Our target was a carboxypeptidase regulatory-like domain-containing protein from Planctomycetes bacterium Pan216: MNGRGSLNVNATRWLLVGIVCFAGCSAENGPARSRVVGRVNVDGHPLPSGMIRLTPIEGTRGPTAGASIAEGMFVVRQDRGPVRGKHRVEIRAYRQTGRKVAEPGLGEGVLVDETEQYLPAHYNDESTLVLDVRERSQTFDVDLTLEPSAP

The starting binder was this antibody Fv: VH: EVQLVESGGGLVQPGGSLRLSCAASGFTISNYAMHWVRQAPGKGLEWVASINPWAGFTSYADSVKGRFTISADTSKNTAYLQMNSLRAEDTAVYYCARQNGGGYYERVSRISLEYWGQGTLVTVSS VL: DIQMTQSPSSLSASVGDRVTITCRASQSIISNVAWYQQKPGKAPKLLIYSTSYLQSGVPSRFSGSRSGTDFTLTISSLQPEDFATYYCQQFNIEFQSLTFGQGTKVEIK

A model of the two together, with the target as the first chain:
Amino acid sequence: MNGRGSLNVNATRWLLVGIVCFAGCSAENGPARSRVVGRVNVDGHPLPSGMIRLTPIEGTRGPTAGASIAEGMFVVRQDRGPVRGKHRVEIRAYRQTGRKVAEPGLGEGVLVDETEQYLPAHYNDESTLVLDVRERSQTFDVDLTLEPSAP
Amino acid sequence: EVQLVESGGGLVQPGGSLRLSCAASGFTISNYAMHWVRQAPGKGLEWVASINPWAGFTSYADSVKGRFTISADTSKNTAYLQMNSLRAEDTAVYYCARQNGGGYYERVSRISLEYWGQGTLVTVSS
Amino acid sequence: DIQMTQSPSSLSASVGDRVTITCRASQSIISNVAWYQQKPGKAPKLLIYSTSYLQSGVPSRFSGSRSGTDFTLTISSLQPEDFATYYCQQFNIEFQSLTFGQGTKVEIK
Repeated sequence: MNGRGSLNVNATRWLLVGIVCFAGCSAENGPARSRVVGRVNVDGHPLPSGMIRLTPIEGTRGPTAGASIAEGMFVVRQDRGPVRGKHRVEIRAYRQTGRKVAEPGLGEGVLVDETEQYLPAHYNDESTLVLDVRERSQTFDVDLTLEPSAP
Repeated sequence: EVQLVESGGGLVQPGGSLRLSCAASGFTISNYAMHWVRQAPGKGLEWVASINPWAGFTSYADSVKGRFTISADTSKNTAYLQMNSLRAEDTAVYYCARQNGGGYYERVSRISLEYWGQGTLVTVSS
Repeated sequence: DIQMTQSPSSLSASVGDRVTITCRASQSIISNVAWYQQKPGKAPKLLIYSTSYLQSGVPSRFSGSRSGTDFTLTISSLQPEDFATYYCQQFNIEFQSLTFGQGTKVEIK
């Protein structure tokens, strides 16, 4: 029984080793990406609408990732999410100022609503926010504070 | 005023390609999510793709993934839809739309399409 | 796919009638909807955002409301310019995608 099976087992094991190597060699393409889910509040209230961007920093190599923020929530899906490592976080939101401004190129007297990015620069252009992505599914919750508004 | 002007539509054979443009004026495109929405003759609205040019984030309807690419050139204040491997079912008017910028005193979600272009017709036919 | 189911698909009404259109989201994170009006040969126009907020320049006869998973657009007294097709729309935060209802055509009776 075993003696005759030994010869067949050796031949089978060569084939199985080859198959196992191919299965193991089909590991994921590229660096593993993470899902990021979070909440963004501004002065204690959910940010109604905005955008979040995650940019690799400090030797992290990977793509920029991001998502829209709605009702204080965002989801960066794993398939387009950040790689493991540190990322600079930028958050932007826009609102209309309540003023009307002229629009060049449409003729005199044409007014449109003025808009502004209203989150402080240290949350976007000058951001010091960092997310260290360590897990396949990760949370990021942040409470932002507006500076006193312009007069 | 906010304006969106689509161009680049036309007649194309199945398997062909077209590039649609959406020239924006009255706002800075990088500050807003931009969307393409299509409407086949006699049919309803179908979302196609979105881009946040500042964040570099894009998303696509399943019906166009792998065939269509949304992009933006912030220096030209223009969004684009590159359409490859076109099929008869892609025949539609394609609208460019800007996501709502919100009101000064509002604390509510603004995931809505506030401004729309006039649309550009894409016909995919032999 | 995530669906927004509008009802009715079409309706006939007279000037002055109260019109109600309902939209139900099927299988997504549902927080709020937008409503659009579209006339033949024209681009859609935003009427209502975030379920109940009236877009600037839209007449006050239009209103939006929610009851559980049902979202409603109401026209309190239909006017001649209101004969159009109406669409609801929601945003899926997970897939960063928009979904429109199939539309409701409001016709002159």

Binder residues carry H: or L: for the heavy or light chain, target residues have no prefix, and numbering is sequential along each chain. All structures and binding outcomes here were computed, not measured.

The site consisted mostly of strands. In CDR-H2, H:Trp54 lay against Met51, Arg53, Glu90 and Arg92. CDR-L3 covered much of the stretch from Ala67 to Arg77, while CDR-H3 reached Ser49, Ala70 and the region around Gln96. This Fv was our first working design.

The first candidate changed H:Gly103, which grazed Arg95 and Gln96, to Val, and H:Ser109, which rested on Glu71, to Tyr. Predicted affinity fell sharply. No reliable binding pose emerged, so crowding by the larger side chains was only a guess.

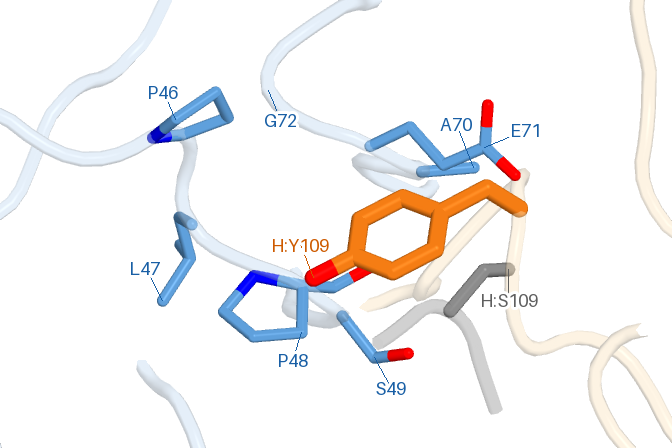
H:Ser109 to Tyr, overlaid on the earlier pose near Pro48 and Glu71, with the old side chain gray, the new orange and the target blue. Throughout, dashed lines are the polar contacts of just the one model drawn; the text goes by what most predictions agree on, which may be fewer bonds.

Next came L:Phe91 to Tyr and L:Glu94 to Leu. The phenylalanine touched Ala70; the glutamate formed a salt bridge with Arg35 and lay against Val75 and Arg77. Predicted affinity was far lower, and the binder could not be placed with confidence. Leucine cannot pair with a positive charge, which may have contributed.

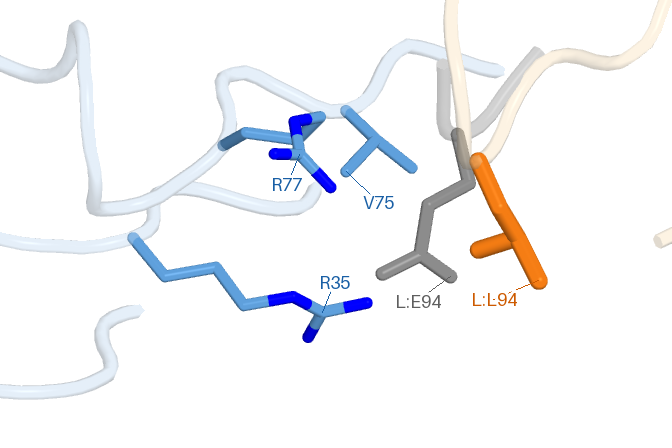
L:Glu94 to Leu, overlaid on the earlier pose beside Arg35, Val75 and Arg77.

H:Asn31 to Ser and H:Arg107 to Leu replaced residues touching Tyr94 and His45, respectively. These edits were expected to reduce affinity. Neither new residue held a lasting contact, the binder moved, and L:Gln96 lost a hydrogen bond to Ser68, plausibly explaining the decline.

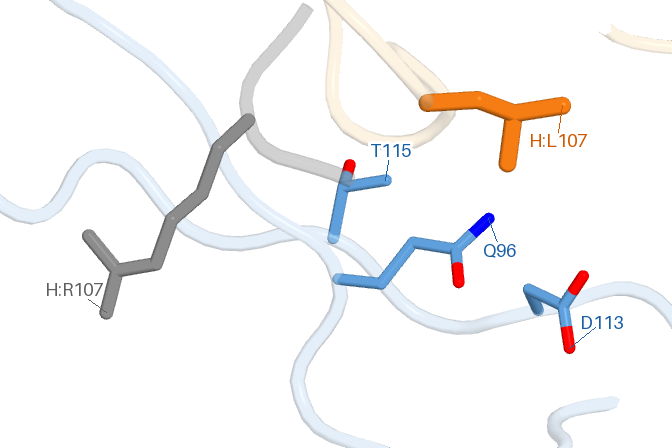
H:Arg107 to Leu near Gln96, Asp113 and Thr115, with the old binder overlaid on the new pose.

Another candidate combined H:Ala55 to Pro, at the fringe of Arg53, with H:Ser109 to Ala, against Glu71. Predicted affinity fell. The new alanine met Pro48 and Glu71, but the binder shifted. Despite gains elsewhere, H:Phe57 left Ala67 and L:Phe91 left Ala70, perhaps a poor exchange.

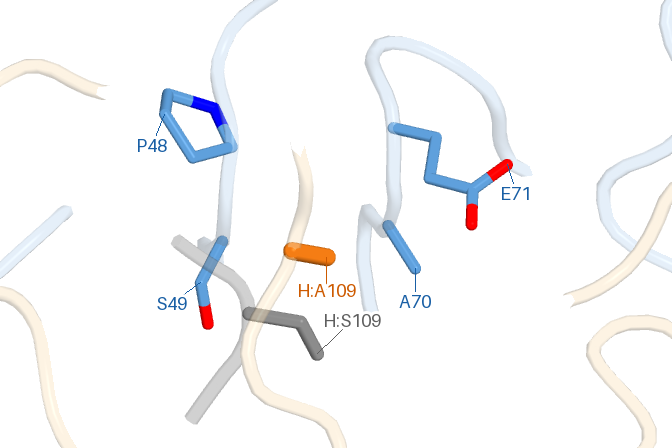
H:Ser109 to Ala beside Pro48, Ser49 and Glu71.

H:Phe57, lying over Gly66 and Ala67, then went to His, and H:Ile111, on Ala70, to Tyr. The result was a large drop in predicted affinity, with no dependable pose. Both edits put polar groups against small nonpolar residues, a possible mismatch.

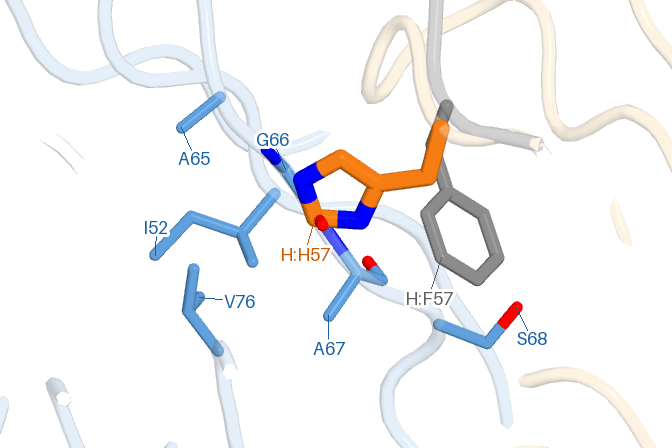
H:Phe57 to His, overlaid on the earlier pose near Gly66 and Ala67.

H:Ala55 to Ile and H:Ser109 to Arg revisited the positions skimming Arg53 and touching Glu71. Predicted affinity was much lower. The complex was too uncertain to interpret, though either larger residue might have lacked room.

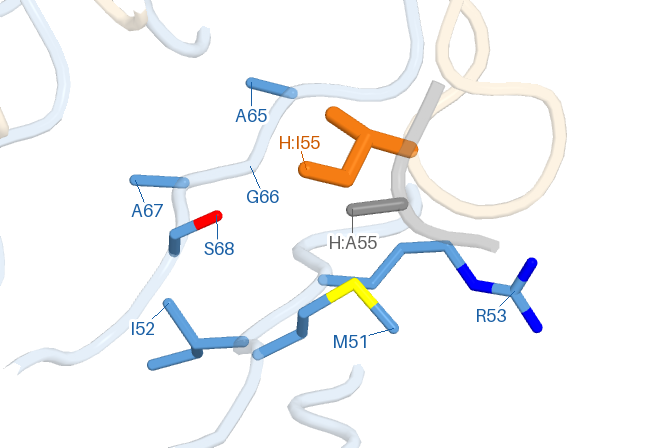
H:Ala55 to Ile near Met51, Arg53 and Gly66.

The following candidate changed H:Tyr104 to Ala and H:Arg110 to Thr. The tyrosine lay along Arg95, Gln96 and Thr97, and the arginine's backbone hydrogen-bonded to Ser49. Predicted affinity rose, and this became the working design. The new residues made little contact, but the binder resettled, with H:Trp54 reaching Ile52 and L:Gln96 bonding to the Val75 backbone. Removing bulk may have allowed a better fit elsewhere.

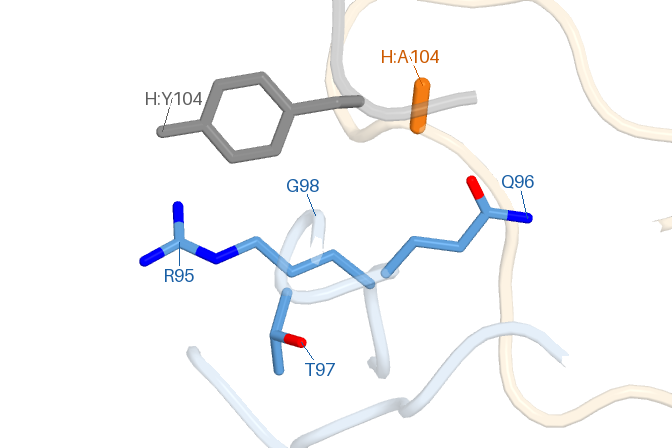
H:Tyr104 to Ala beside Arg95, Gln96 and Thr97.

H:Trp54 to Val came with H:Gly56 to Thr. The tryptophan touched Met51 through Arg53 and Glu90 through Arg92; the glycine had no stable partner. Predicted affinity fell steeply. Valine reached Met51, Arg92 and Tyr94, and threonine met Arg53, but together they probably could not replace the broad indole ring spanning both stretches.

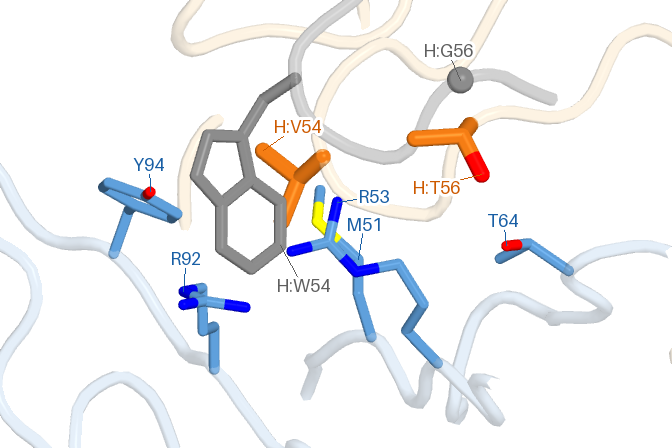
H:Trp54 to Val and H:Gly56 to Thr near Met51, Arg53 and Arg92, with the old binder overlaid on the new pose.

H:Tyr105 to Leu and L:Ile29 to Tyr altered residues with no persistent hold on the target. Predicted affinity was essentially unchanged, and neither edit was kept. The replacements also stayed out of contact, which likely explained the indifference.

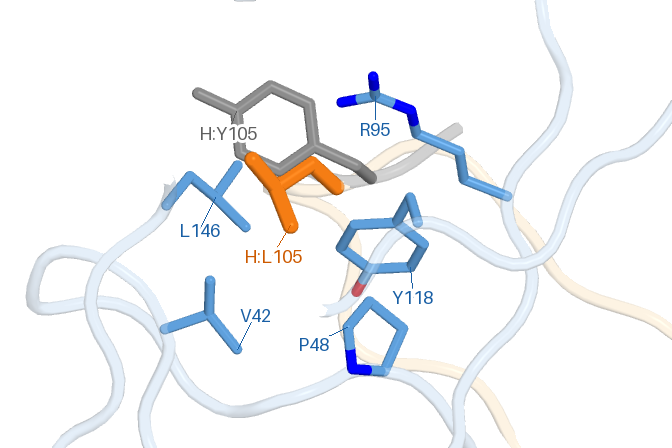
H:Tyr105 to Leu, shown with Val42, Pro48 and Arg95.

Then H:Gly103 went to Lys and H:Ile111 to Phe. The glycine shared a backbone hydrogen bond with Gln96, and the isoleucine touched Ala70. This pair was expected to enhance affinity and was carried forward. Phenylalanine spread across Ser49, Ser68, Ile69 and Ala70, while lysine only brushed Arg95 and Gln96. In the shifted pose, H:Tyr32 and H:Gly102 hydrogen-bonded to Gln96. The ring's wider coverage was a plausible cause, though the edits were not separated.

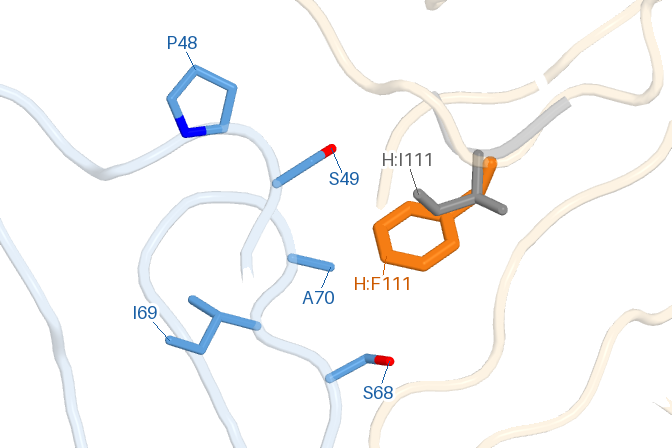
H:Ile111 to Phe near Ser49, Ser68, Ile69 and Ala70, with the old binder overlaid on the new pose.

H:Phe27, loosely beside Leu106 and Val112, was changed to Lys, and H:Ala104 to Glu. The alanine touched Arg95 and Thr97 and shared a backbone bond with Gln96. Predicted affinity held about level, so the working design stood. Lysine engaged Glu103, Val112 and the Asp113 backbone, but hydrogen bonds to Gln96 disappeared, perhaps cancelling the gain.

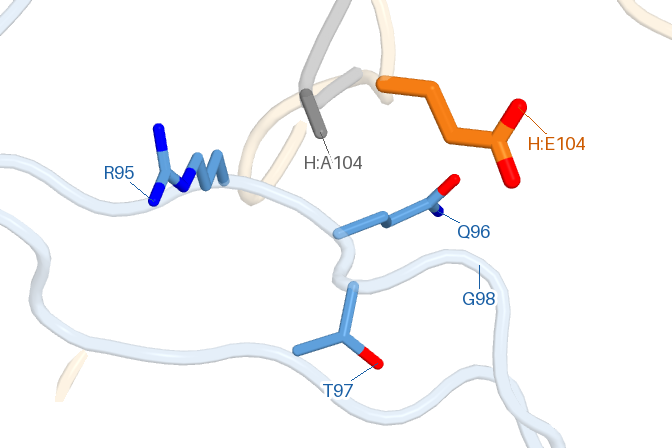
H:Ala104 to Glu beside Arg95, Gln96 and Thr97.

A related candidate took that same H:Phe27 to Arg, and H:Gly101, which skirted Tyr94 through Gln96, to Asp. Predicted affinity hardly moved, and the pair was set aside. Arginine reached Val112 and the Asp113 backbone, and aspartate bonded to Gln96. However, H:Tyr32 released Gln96 and Thr115, suggesting another even trade.

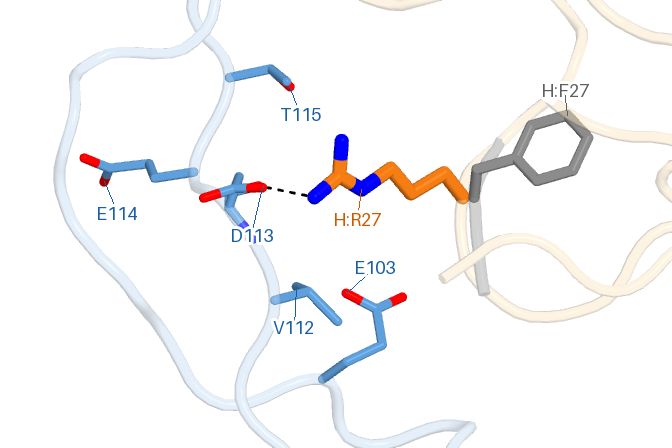
H:Phe27 to Arg near Val112 and Asp113, with the old binder overlaid on the new pose.

H:Phe111, covering Ser49 and Ser68 through Ala70, was next returned to Ile, while L:Glu94, paired with Arg35, went to Gln. Predicted affinity was lower. Isoleucine touched only Ala70, and glutamine offered Arg35 a hydrogen bond in place of the salt bridge. Lost coverage, lost charge or both could have been responsible.

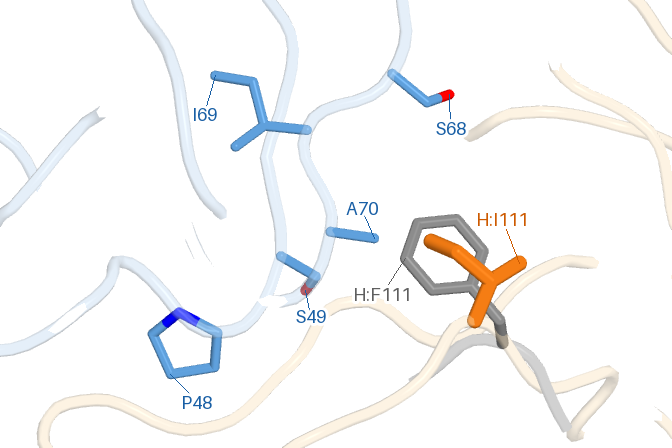
H:Phe111 to Ile beside Ser49, Ser68, Ile69 and Ala70.

H:Ser109, now only glancing off Pro48, Ser49 and Glu71, went to Ala, and L:Glu94, still the partner of Arg35, to Ser. Predicted affinity fell a long way, with no trustworthy pose to inspect. Each candidate lacking this glutamate had fared worse, hinting that its charge mattered, although each carried a second edit.

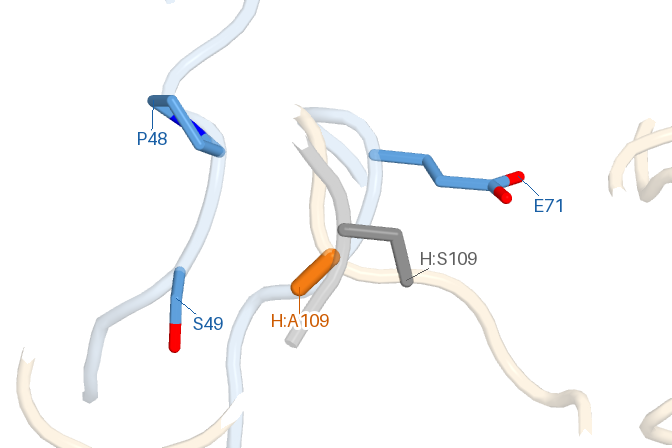
H:Ser109 to Ala, shown with Pro48, Ser49 and Glu71.

H:Tyr32 to Ile was paired with L:Ile93 to Tyr. The old tyrosine hydrogen-bonded to Gln96 and touched Thr115; the old isoleucine lay on Met73, Phe74 and Val75. Predicted affinity was higher, and both edits joined the working design. H:Ile32 made only faint contact, L:Tyr93 covered the same hydrophobic stretch, and the L:Glu94 backbone gained a hydrogen bond to Arg77. An aromatic ring may have suited that stretch, but the contacts did not fully explain the gain.

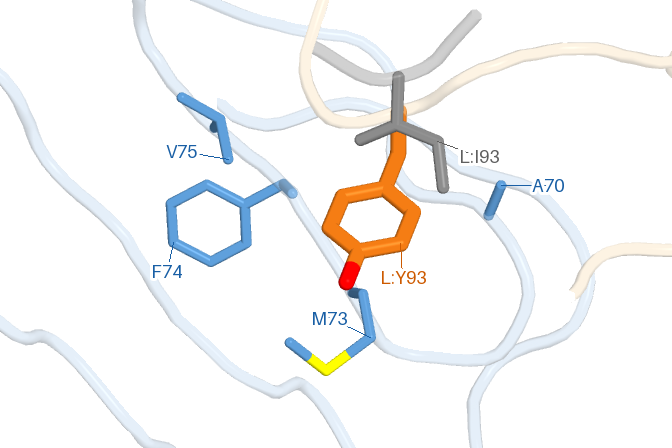
L:Ile93 to Tyr beside Met73, Phe74 and Val75.

In CDR-H1, H:Gly26 went to Ser and H:Phe27 to Met. The glycine shared a backbone hydrogen bond with Asp113, and the phenylalanine grazed Leu106, Val112 and Asp113. Predicted affinity stayed much the same, and the edits were dropped. Serine met Glu103, Leu106 and the Pro104 backbone, while methionine just reached Glu103. The binder's shift apparently exchanged contacts of similar worth.

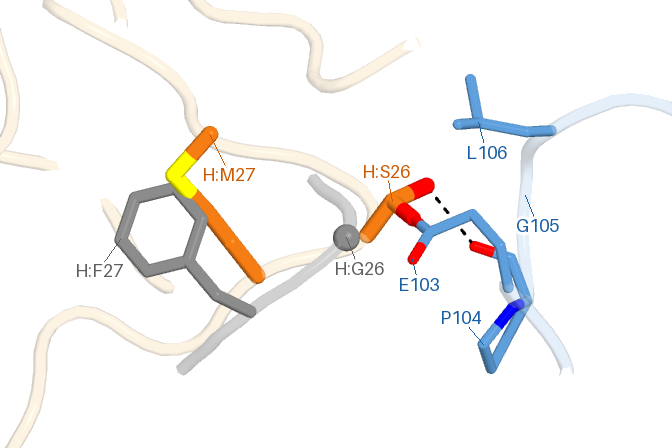
H:Gly26 to Ser and H:Phe27 to Met near Glu103, Pro104 and Leu106, with the old binder overlaid on the new pose.

H:Gly26, bonded to Asp113, was also changed to Leu, alongside L:Gln96 to Arg. The glutamine sat against Ala67 and Ser68 and hydrogen-bonded to the Ser68 backbone. These edits were expected to reduce affinity greatly. Leucine kept the Asp113 bond, but arginine bonded to the Gly66 backbone instead, and in the altered pose H:Trp54 lost its packing against Arg53 and Glu90. The longer, charged side chain seemed the likelier cause.

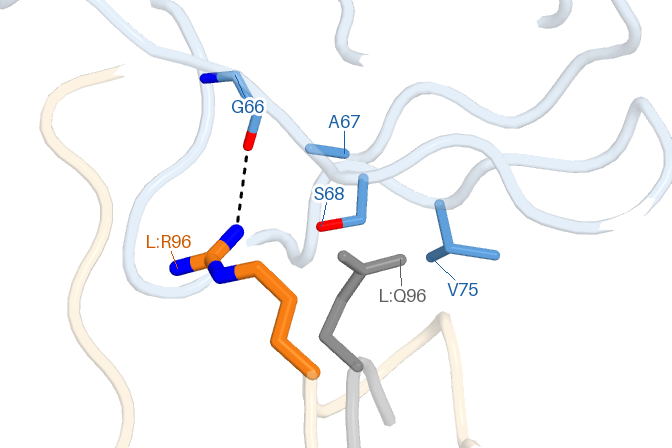
L:Gln96 to Arg beside Gly66, Ala67 and Ser68.

The best design overall therefore carried H:Tyr32 to Ile, H:Gly103 to Lys, H:Tyr104 to Ala, H:Arg110 to Thr, H:Ile111 to Phe and L:Ile93 to Tyr. Its predicted affinity was far higher than at the start, and its interface was confidently modelled.

Its sequence was: VH: EVQLVESGGGLVQPGGSLRLSCAASGFTISNIAMHWVRQAPGKGLEWVASINPWAGFTSYADSVKGRFTISADTSKNTAYLQMNSLRAEDTAVYYCARQNGGKAYERVSTFSLEYWGQGTLVTVSS VL: DIQMTQSPSSLSASVGDRVTITCRASQSIISNVAWYQQKPGKAPKLLIYSTSYLQSGVPSRFSGSRSGTDFTLTISSLQPEDFATYYCQQFNYEFQSLTFGQGTKVEIK

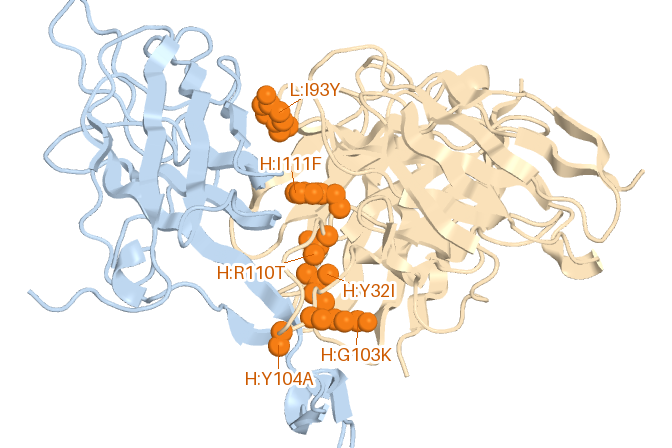
The whole final complex, with the target pale blue, the binder pale orange and side chains that differ from the start as orange spheres.

So what did this target want? Because edits came in pairs, lessons about single positions remained inferences. The predictions favored aromatic rings across its strands: H:Trp54 over Met51, Arg53, Glu90 and Arg92, H:Phe57 over Gly66 and Ala67, H:Phe111 and L:Phe91 around Ser68 and Ala70, and L:Tyr93 along Met73 through Val75.

Among polar residues, they favored L:Gln96 bonding to the Ser68 backbone, H:Thr110 bonding to Ser49, and keeping L:Glu94, although the final model showed its backbone bond to Arg77 without the earlier salt bridge. Small residues suited the region around Gln96, with H:Gly101 and H:Gly102 supplying backbone hydrogen bonds and H:Ala104 replacing a bulky ring.

New contacts from H:26 and H:27 brought no net predicted gain. The predictions argued against shrinking H:Trp54, putting arginine at L:96, neutralizing L:Glu94, adding polar rings at H:57 and H:111 together, and the tested replacements of H:Ala55 and H:Ser109, particularly the bulky ones.